The site on this DUF2442 domain-containing protein from Bacteroidota posed a problem of mixed chemistry. Small polar residues and exposed backbone lay beside aromatic rings and a proline, with acidic and basic side chains nearby. A binder had to cover the nonpolar surface while supplying partners for the polar groups it took out of water. Every structure and effect described here was computed from a prediction of the complex, and none was measured.

The target sequence was: MLITHHIETVIFDSNVIRVIIDGHLFEYPIEKISTKLALATDIERSCFKISPTGYGIHWPLIDEDISVDAFINKSLSYKKNS

The starting design, a 68-residue minibinder, was: MSEEEIKRWKRDLKRAKKAYRILKKRNDPLYKAMIKKYGEPDEGSEGFYFHDFLRKNNLLDEAFKKVQ

The predicted pose of the binder on its target:
Amino acid sequence: MLITHHIETVIFDSNVIRVIIDGHLFEYPIEKISTKLALATDIERSCFKISPTGYGIHWPLIDEDISVDAFINKSLSYKKNS
Amino acid sequence: MSEEEIKRWKRDLKRAKKAYRILKKRNDPLYKAMIKKYGEPDEGSEGFYFHDFLRKNNLLDEAFKKVQ
């Protein structure tokens, strides 16, 4: 069964990316998720698209893609270890 | 997702981006089906939307076979 997500916002703050997914906040270090995003300008970071099922996030100006499920898993593991 | 699953996801996404360009040029029924459902994707996101469409409808293997 295909899992869908509702992505409400994508925010870059200091060295972390924060995403609200299905009403819950997830965060993870930018550098650990994507070197392209770590090196990107504010404009490049703010220009993103959410896939219709909420499966992925795409940054067209830097051609970067992130799996939402992978981000959730990484964020949960990161918080548990802090 | 495991690291193996993430690698497969990225590989399939790259293949879907390539497949989109080929199938669009051919006016293939898979391309037309995606356009009918999602409309014309924003510039720069076409293959990303196509990957989402193919995955949701279990059409990845069909699309990849058509362009191999």
């Amino acid at each position: 069964m295909l899992i869908t997500h509702h992505i409400e916002t994508v925010i870059f703050d200091s060295n972390v990316i924060r995403v609200i997914i299905d009403g819950h906040l997830f965060e993870y270090p930018i550098e650990k998720i994507s070197t392209k995003l770590a090196l990107a300008t504010d404009i490049e970071r703010s220009c993103f698209k959410i896939s219709p099922t909420g499966y992925g996030i795409h940054w067209p100006l830097i051609d970067e893609d992130i799996s939402v499920d992978a981000f959730i898993n990484k964020s949960l593991s990161y918080k548990k270890n802090s | 997702m495991s690291e193996e699953e993430i690698k497969r996801w990225k590989r399939d996404l790259k293949r879907a981006k390539k497949a989109y360009r080929i199938l669009k040029k051919r006016n293939d029924p898979l391309y037309k089906a995606m356009i009918k459902k999602y409309g014309e994707p924003d510039e720069g996101s076409e293959g990303f939307y196509f990957h989402d469409f193919l995955r949701k409808n279990n059409l990845l293997d069909e699309a990849f076979k058509k362009v191999q």

The binder's first helix lay along the target's D63 to S67 strand and reached its A70. The third helix covered the target's S51 to H58 segment, with support from the second helix and the loop between them. Each design was made from the running best, initially the starting sequence, and compared with it. Edits always refer to binder residues.

D42S ranked about the same as the start and was not kept. The loop aspartate had formed a salt bridge with the target's K49, which serine hardly reached. That charge pair therefore seemed to contribute little, perhaps because water solvates such groups well.

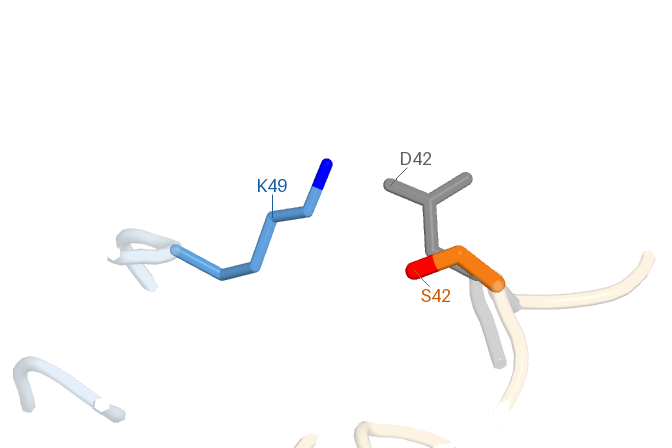
D42S beside the target's K49, with the old side chain in gray, the new one in orange and the target in blue. These views use one predicted model apiece and draw its polar contacts as dashes; the text counts only contacts that most of the models share.

K56R+D61E was predicted to be harmless but no help, and the start remained the running best. Arginine in the third helix rested against the target's L2 and T53 as lysine had, preserving a long, positive side chain. Neither acid at position 61 made steady contact with the target.

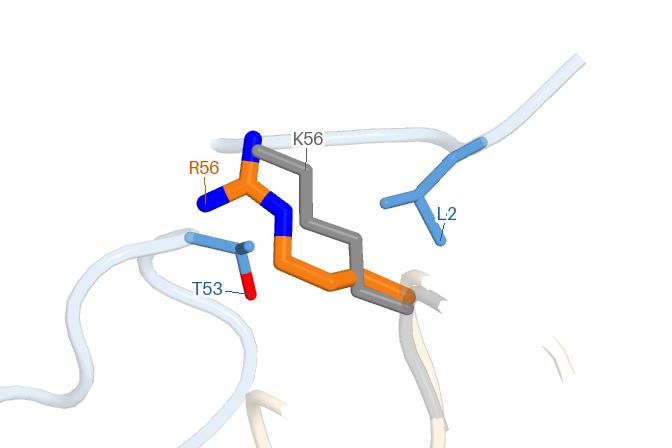
K56R with the target's L2 and T53.

I6E ranked better and became the running best. Isoleucine in the first helix had leaned on the target's A70. Glutamate kept that contact and added a salt bridge to the target's K74, the likeliest source of the gain, while the binder's M1 picked up a contact with the target's S67.

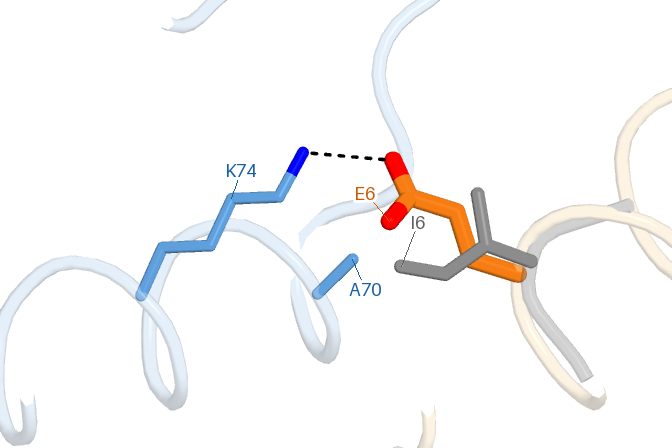
I6E with the target's A70 and K74.

With W9F+D12N+N27D+K37E, predicted affinity increased, and all four edits were carried forward. Only position 9 touched the target, where phenylalanine kept tryptophan's contacts with Y55, D65, I66 and S67 and added G56. The binder's E6 gained a hydrogen bond to the target's S67 backbone and its R55 reached the target's L2, while its M1 left the interface. The smaller ring may have seated the helix better, although its effect was not isolated.

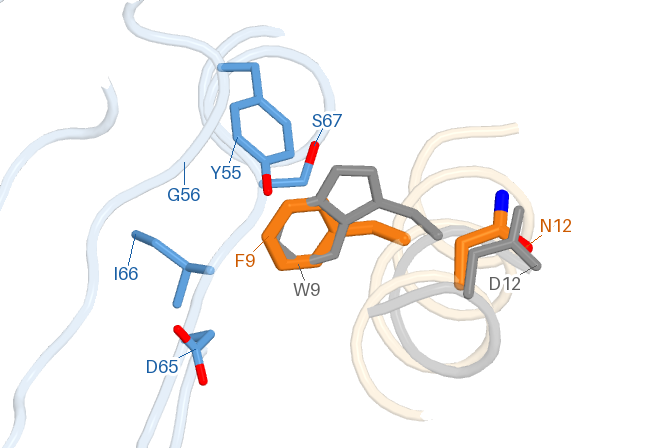
W9F and D12N, with the target's Y55, G56 and D65 to S67.

E5I+G44A+F48Y+R55A ranked far worse and was discarded. The binder's F48 had lain across the target's K49 to S51 and G56 to H58. Tyrosine gave up K49 and I50 but reached D65 and hydrogen-bonded to the backbone of G56 and I57. Alanine at 55 lost the target's L2. New contacts from the binder's I5 to the target's A70, and from its A44 to the target's H58, evidently did not compensate.

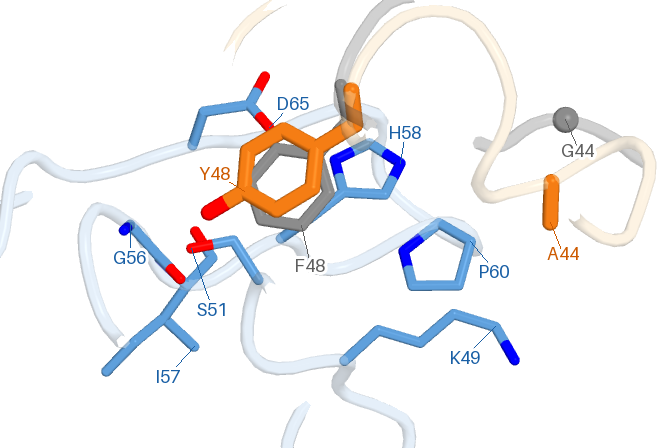
F48Y and G44A, with target residues including K49, G56, I57 and H58.

F9Y+F48K came out far behind in the prediction and was rejected. No reliable binding pose emerged, so the new contacts could not be read. Both edits made well-packed phenylalanines more polar, and burying a lysine's charge was a plausible cost.

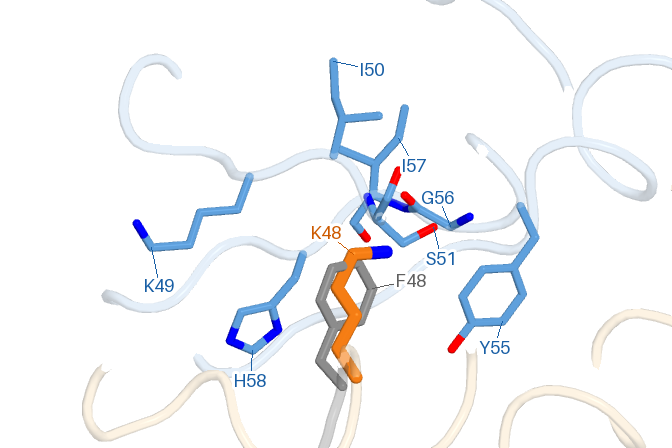
F48K laid onto the earlier design's pose, with the target's K49 to S51 and Y55 to H58.

F48M+D52E was expected to be a much weaker binder and was set aside. Methionine no longer covered the target's G56 and I57. In the same helix, glutamate preserved aspartate's hydrogen bonds to the target's S51 and T53 but stopped packing against S51 and P52. Both changes suggested a looser fit.

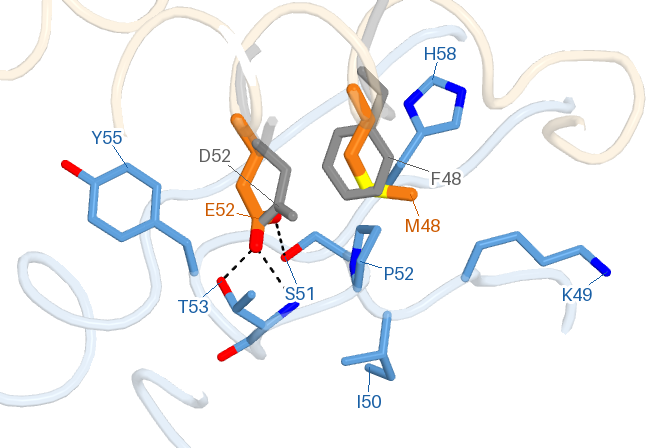
F48M and D52E, with target residues including S51, P52, T53 and H58.

For F9Y+K10R+Y38N+Y49W, predicted affinity decreased sharply, leaving the running best unchanged. Tyrosine at 9 lost the target's G56 and D65, and asparagine at 38 largely withdrew from the target's P52, which tryptophan at 49 still covered. Arginine at 10 reproduced lysine's bonds to the target's E64 and the D65 backbone, so lost packing seemed the likelier cause.

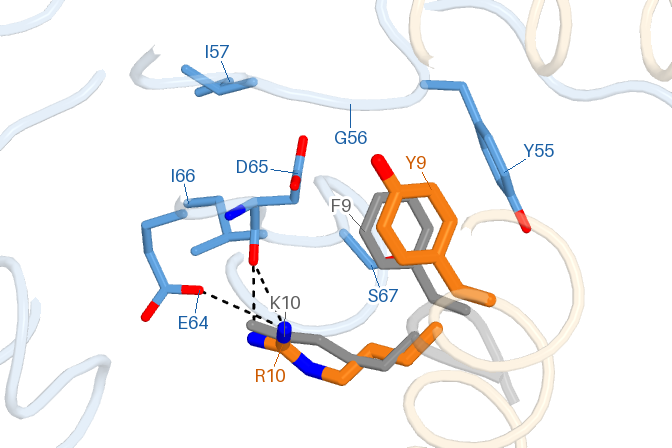
F9Y and K10R, with the target's Y55 to I57 and E64 to S67.

D42E+H51M was predicted to be helpful and gave a new running best. Glutamate maintained the salt bridge to the target's K49, and methionine packed against the target's Y55 without histidine's hydrogen bond. The binder's S45 gained a hydrogen bond to the target's H58, although its E6 and F9 shed some contacts. A flexible nonpolar side chain may have suited the tyrosine ring, but the two edits could not be separated.

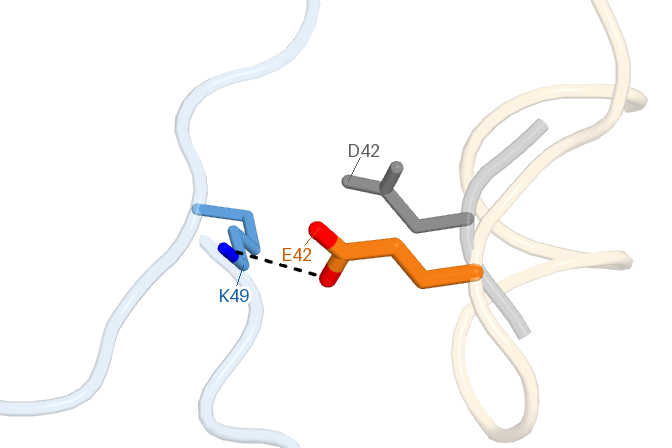
D42E with the target's K49.

M1L+E6Y+F48L+M51F ranked worse and was not adopted. Tyrosine at 6 traded the salt bridge with the target's K74 for packing on A70, and leucine at 48 lost the target's K49, I50 and Y55. The binder's S45 also released the target's H58. Phenylalanine at 51 still met the target's Y55, and position 1 stayed clear of the interface.

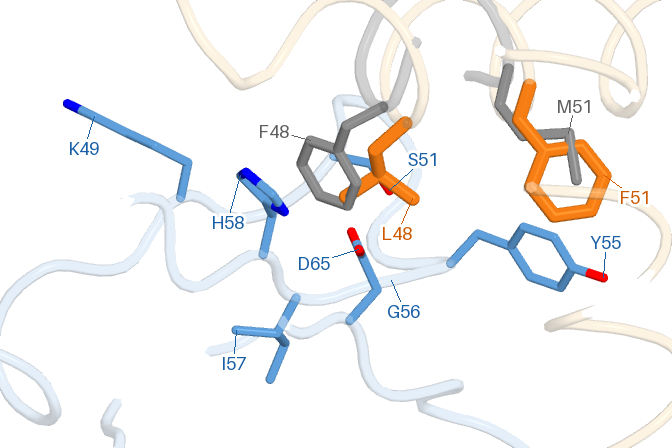
F48L and M51F, with target residues including K49 and Y55 to H58.

F9G+F48A+R55K+K56L was predicted to be very harmful and was dropped. The binder could not be placed with confidence. Glycine and alanine removed the two rings with the broadest target contacts, and glycine also tends to destabilize helices. These changes probably mattered more than those at 55 and 56.

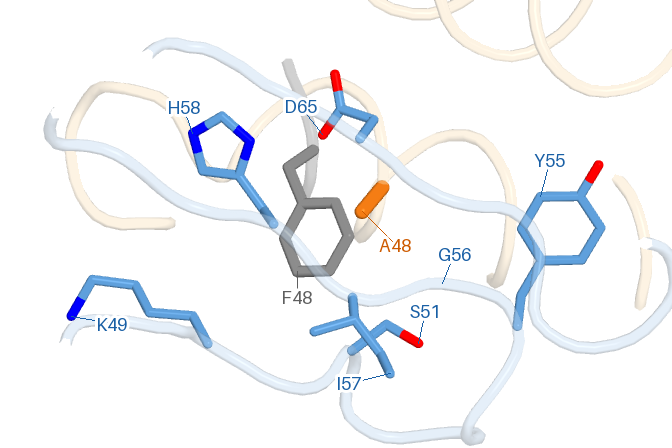
F48A with target residues including S51 and Y55 to H58.

E6I+F9W+P41V+M51F came out far behind the running best in the prediction. Isoleucine returned to the target's A70 at the expense of the K74 salt bridge, and the binder's E3 paired with that lysine instead. Positions 9 and 51 kept their partners, and position 41 had none. The binder's S45 and F48 lost the target's H58 and K49 respectively, but the contacts hardly explained so large a fall.

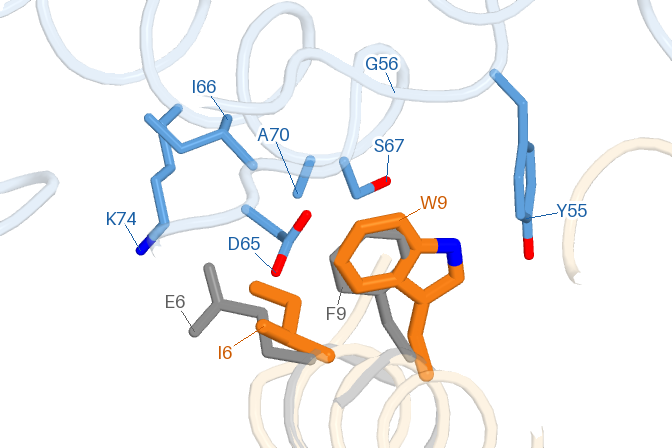
F9W and E6I, with target residues including Y55, I66, A70 and K74.

Y49A was expected to be a weaker binder and was not retained. Tyrosine in the third helix had packed against the target's P52, whereas alanine made no steady contact. Aromatic rings stack favorably on proline, and this single edit suggested that the pairing was worth keeping.

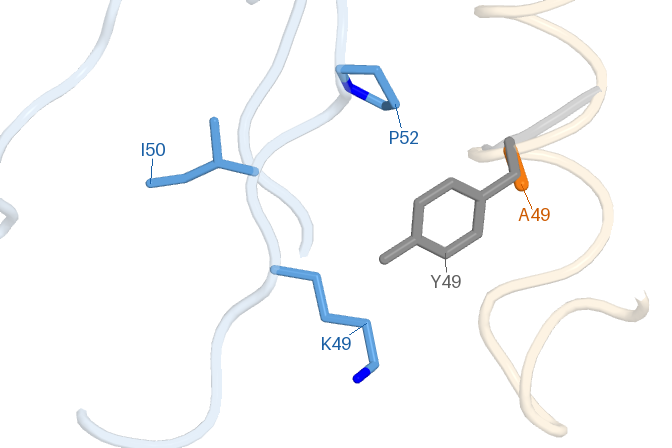
Y49A with the target's K49, I50 and P52.

E6M+F48S+D52A+R55A ranked far worse, and the running best stood. No dependable pose was found. The edits removed the acid facing the target's K74, the central ring, the side-chain hydrogen bonds to the target's S51 and T53, and the arginine over its L2 and Y55, too much at once to single out a cause.

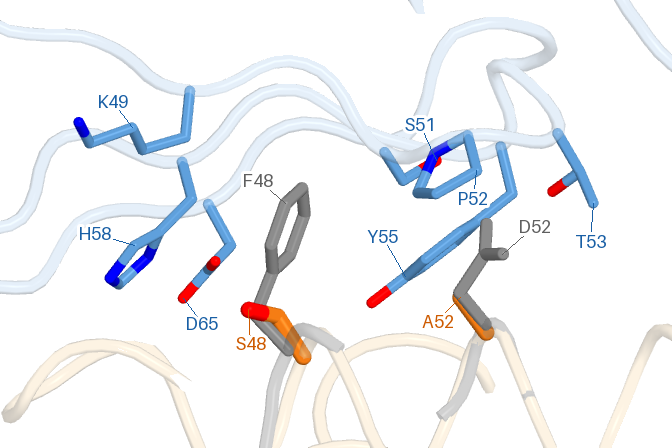
F48S and D52A laid onto the earlier design's pose, with target residues including S51, T53 and Y55.

F9W+F48M was predicted to be harmful and went no further. Tryptophan touched the same target residues as phenylalanine, but methionine at 48 met only the target's S51, G56 and D65 and lost the backbone hydrogen bond to Y55. The bond from the binder's S45 to the target's H58 also disappeared. A slender chain apparently replaced the flat ring poorly.

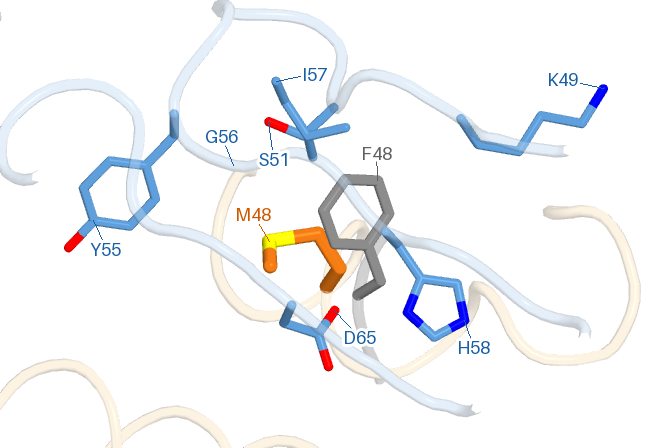
F48M among target residues including S51, G56, H58 and D65.

With K56Y, predicted affinity decreased, so lysine stayed. Tyrosine kept the target's T53 but moved from L2 to T4, and the binder's S45 lost its bond to the target's H58, while its R55 gained a salt bridge to the target's D69. Since arginine had been tolerated, position 56 seemed to prefer a flexible, positive side chain.

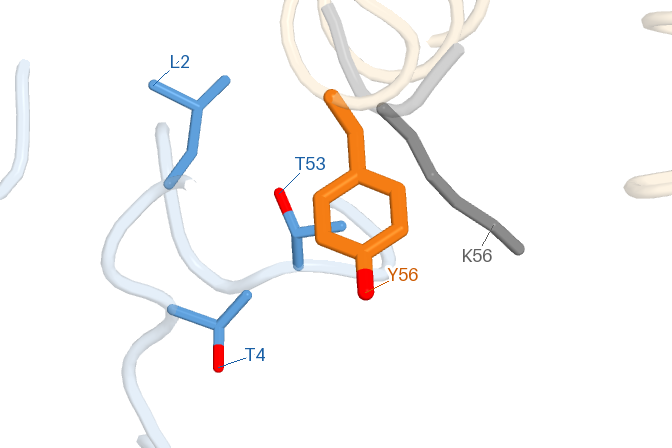
K56Y with the target's L2, T4 and T53.

E6L+F9M ranked worse and was also left behind. Leucine packed on the target's A70 but could not pair with K74. Methionine retained the target's Y55 and S67 while losing D65 and I66, and the binder's S45 again let go of the target's H58. The first helix thus gave up both a charge pair and aromatic coverage.

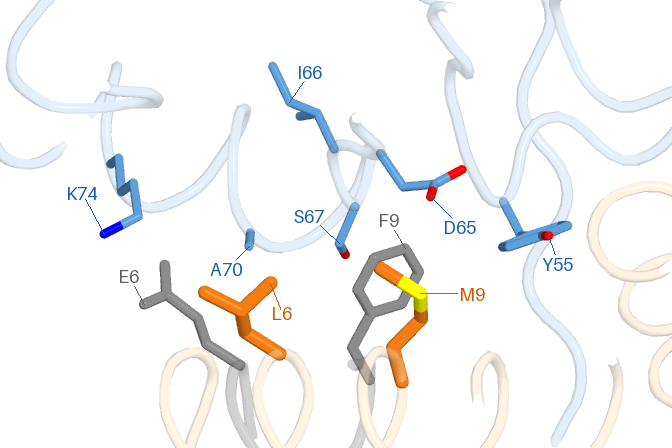
F9M and E6L, with the target's Y55, D65 to S67, A70 and K74.

E6W+E42M+D52N+R55M was expected to be a far weaker binder and was rejected. Tryptophan spread over the target's I33, I66, S67, A70 and K74, and asparagine preserved aspartate's hydrogen bonds. However, the salt bridges to the target's K74 and K49 were gone, as was the contact from position 55 to the target's L2. Added nonpolar surface apparently could not make up for removing four charges.

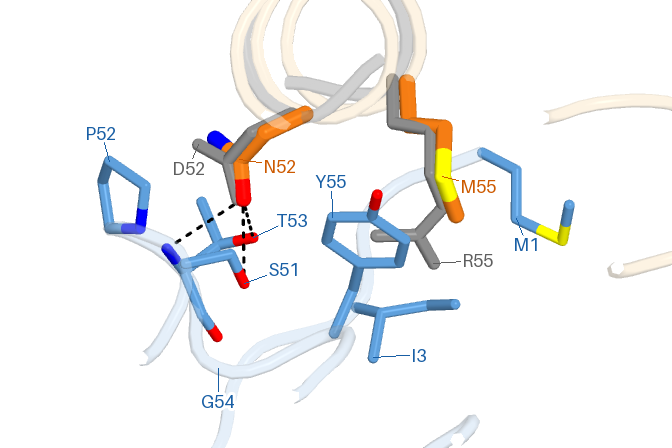
D52N and R55M, with target residues including S51 to Y55.

E42R+F48M came out behind in the prediction and was not taken up. Arginine placed a positive charge near the target's K49, replacing attraction with likely repulsion. Methionine at 48 again reached only the target's S51, G56 and D65, and the hydrogen bond from the binder's S45 to the target's H58 was lost. Either edit could have been responsible.

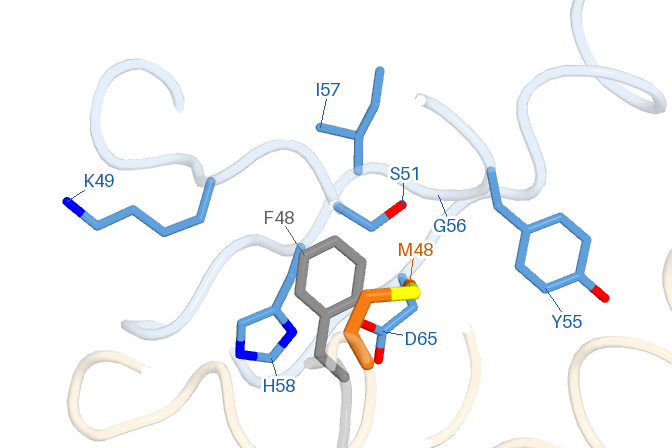
F48M with target residues including K49, S51, G56 and D65.

The best design overall carried I6E+W9F+D12N+N27D+K37E+D42E+H51M. It ranked far better than the start, and its interface was predicted with confidence.

Its sequence was: MSEEEEKRFKRNLKRAKKAYRILKKRDDPLYKAMIKEYGEPEEGSEGFYFMDFLRKNNLLDEAFKKVQ

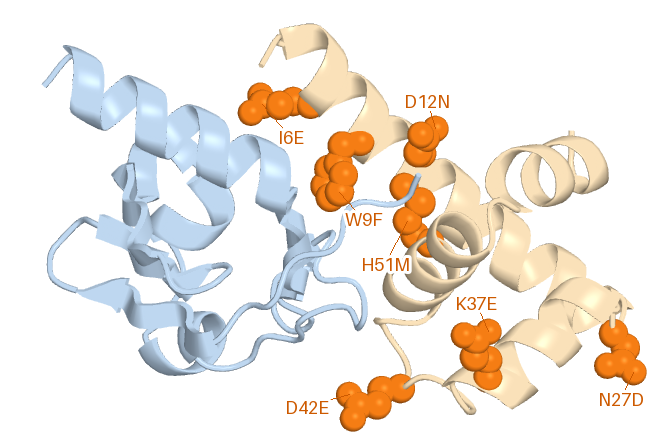
The final complex, with the target in pale blue, the binder in pale orange and the side chains that differ from the start as orange spheres.

The predictions favored a binder with phenylalanine at 48, across the target's K49 to H58 segment, and at 9, against the target's Y55 and D65 to S67. Every design that replaced either phenylalanine fell behind, although always with other edits present. Single edits supported glutamate at 6 facing the target's K74, an aromatic ring at 49 on the target's P52, and lysine rather than tyrosine at 56, where arginine also appeared acceptable.

Around these, the favored design placed the binder's D52 on the target's S51 and T53, its M51 and R55 on the target's Y55, its S45 on the target's H58, and its K10 and K17 opposite the target's E64 and D63. An acid at 42 suited the target's K49 but appeared dispensable. The predictions argued against shrinking the two phenylalanines or making them polar, stripping the ring from the target's proline, and trading the charge at position 6 for hydrophobic bulk.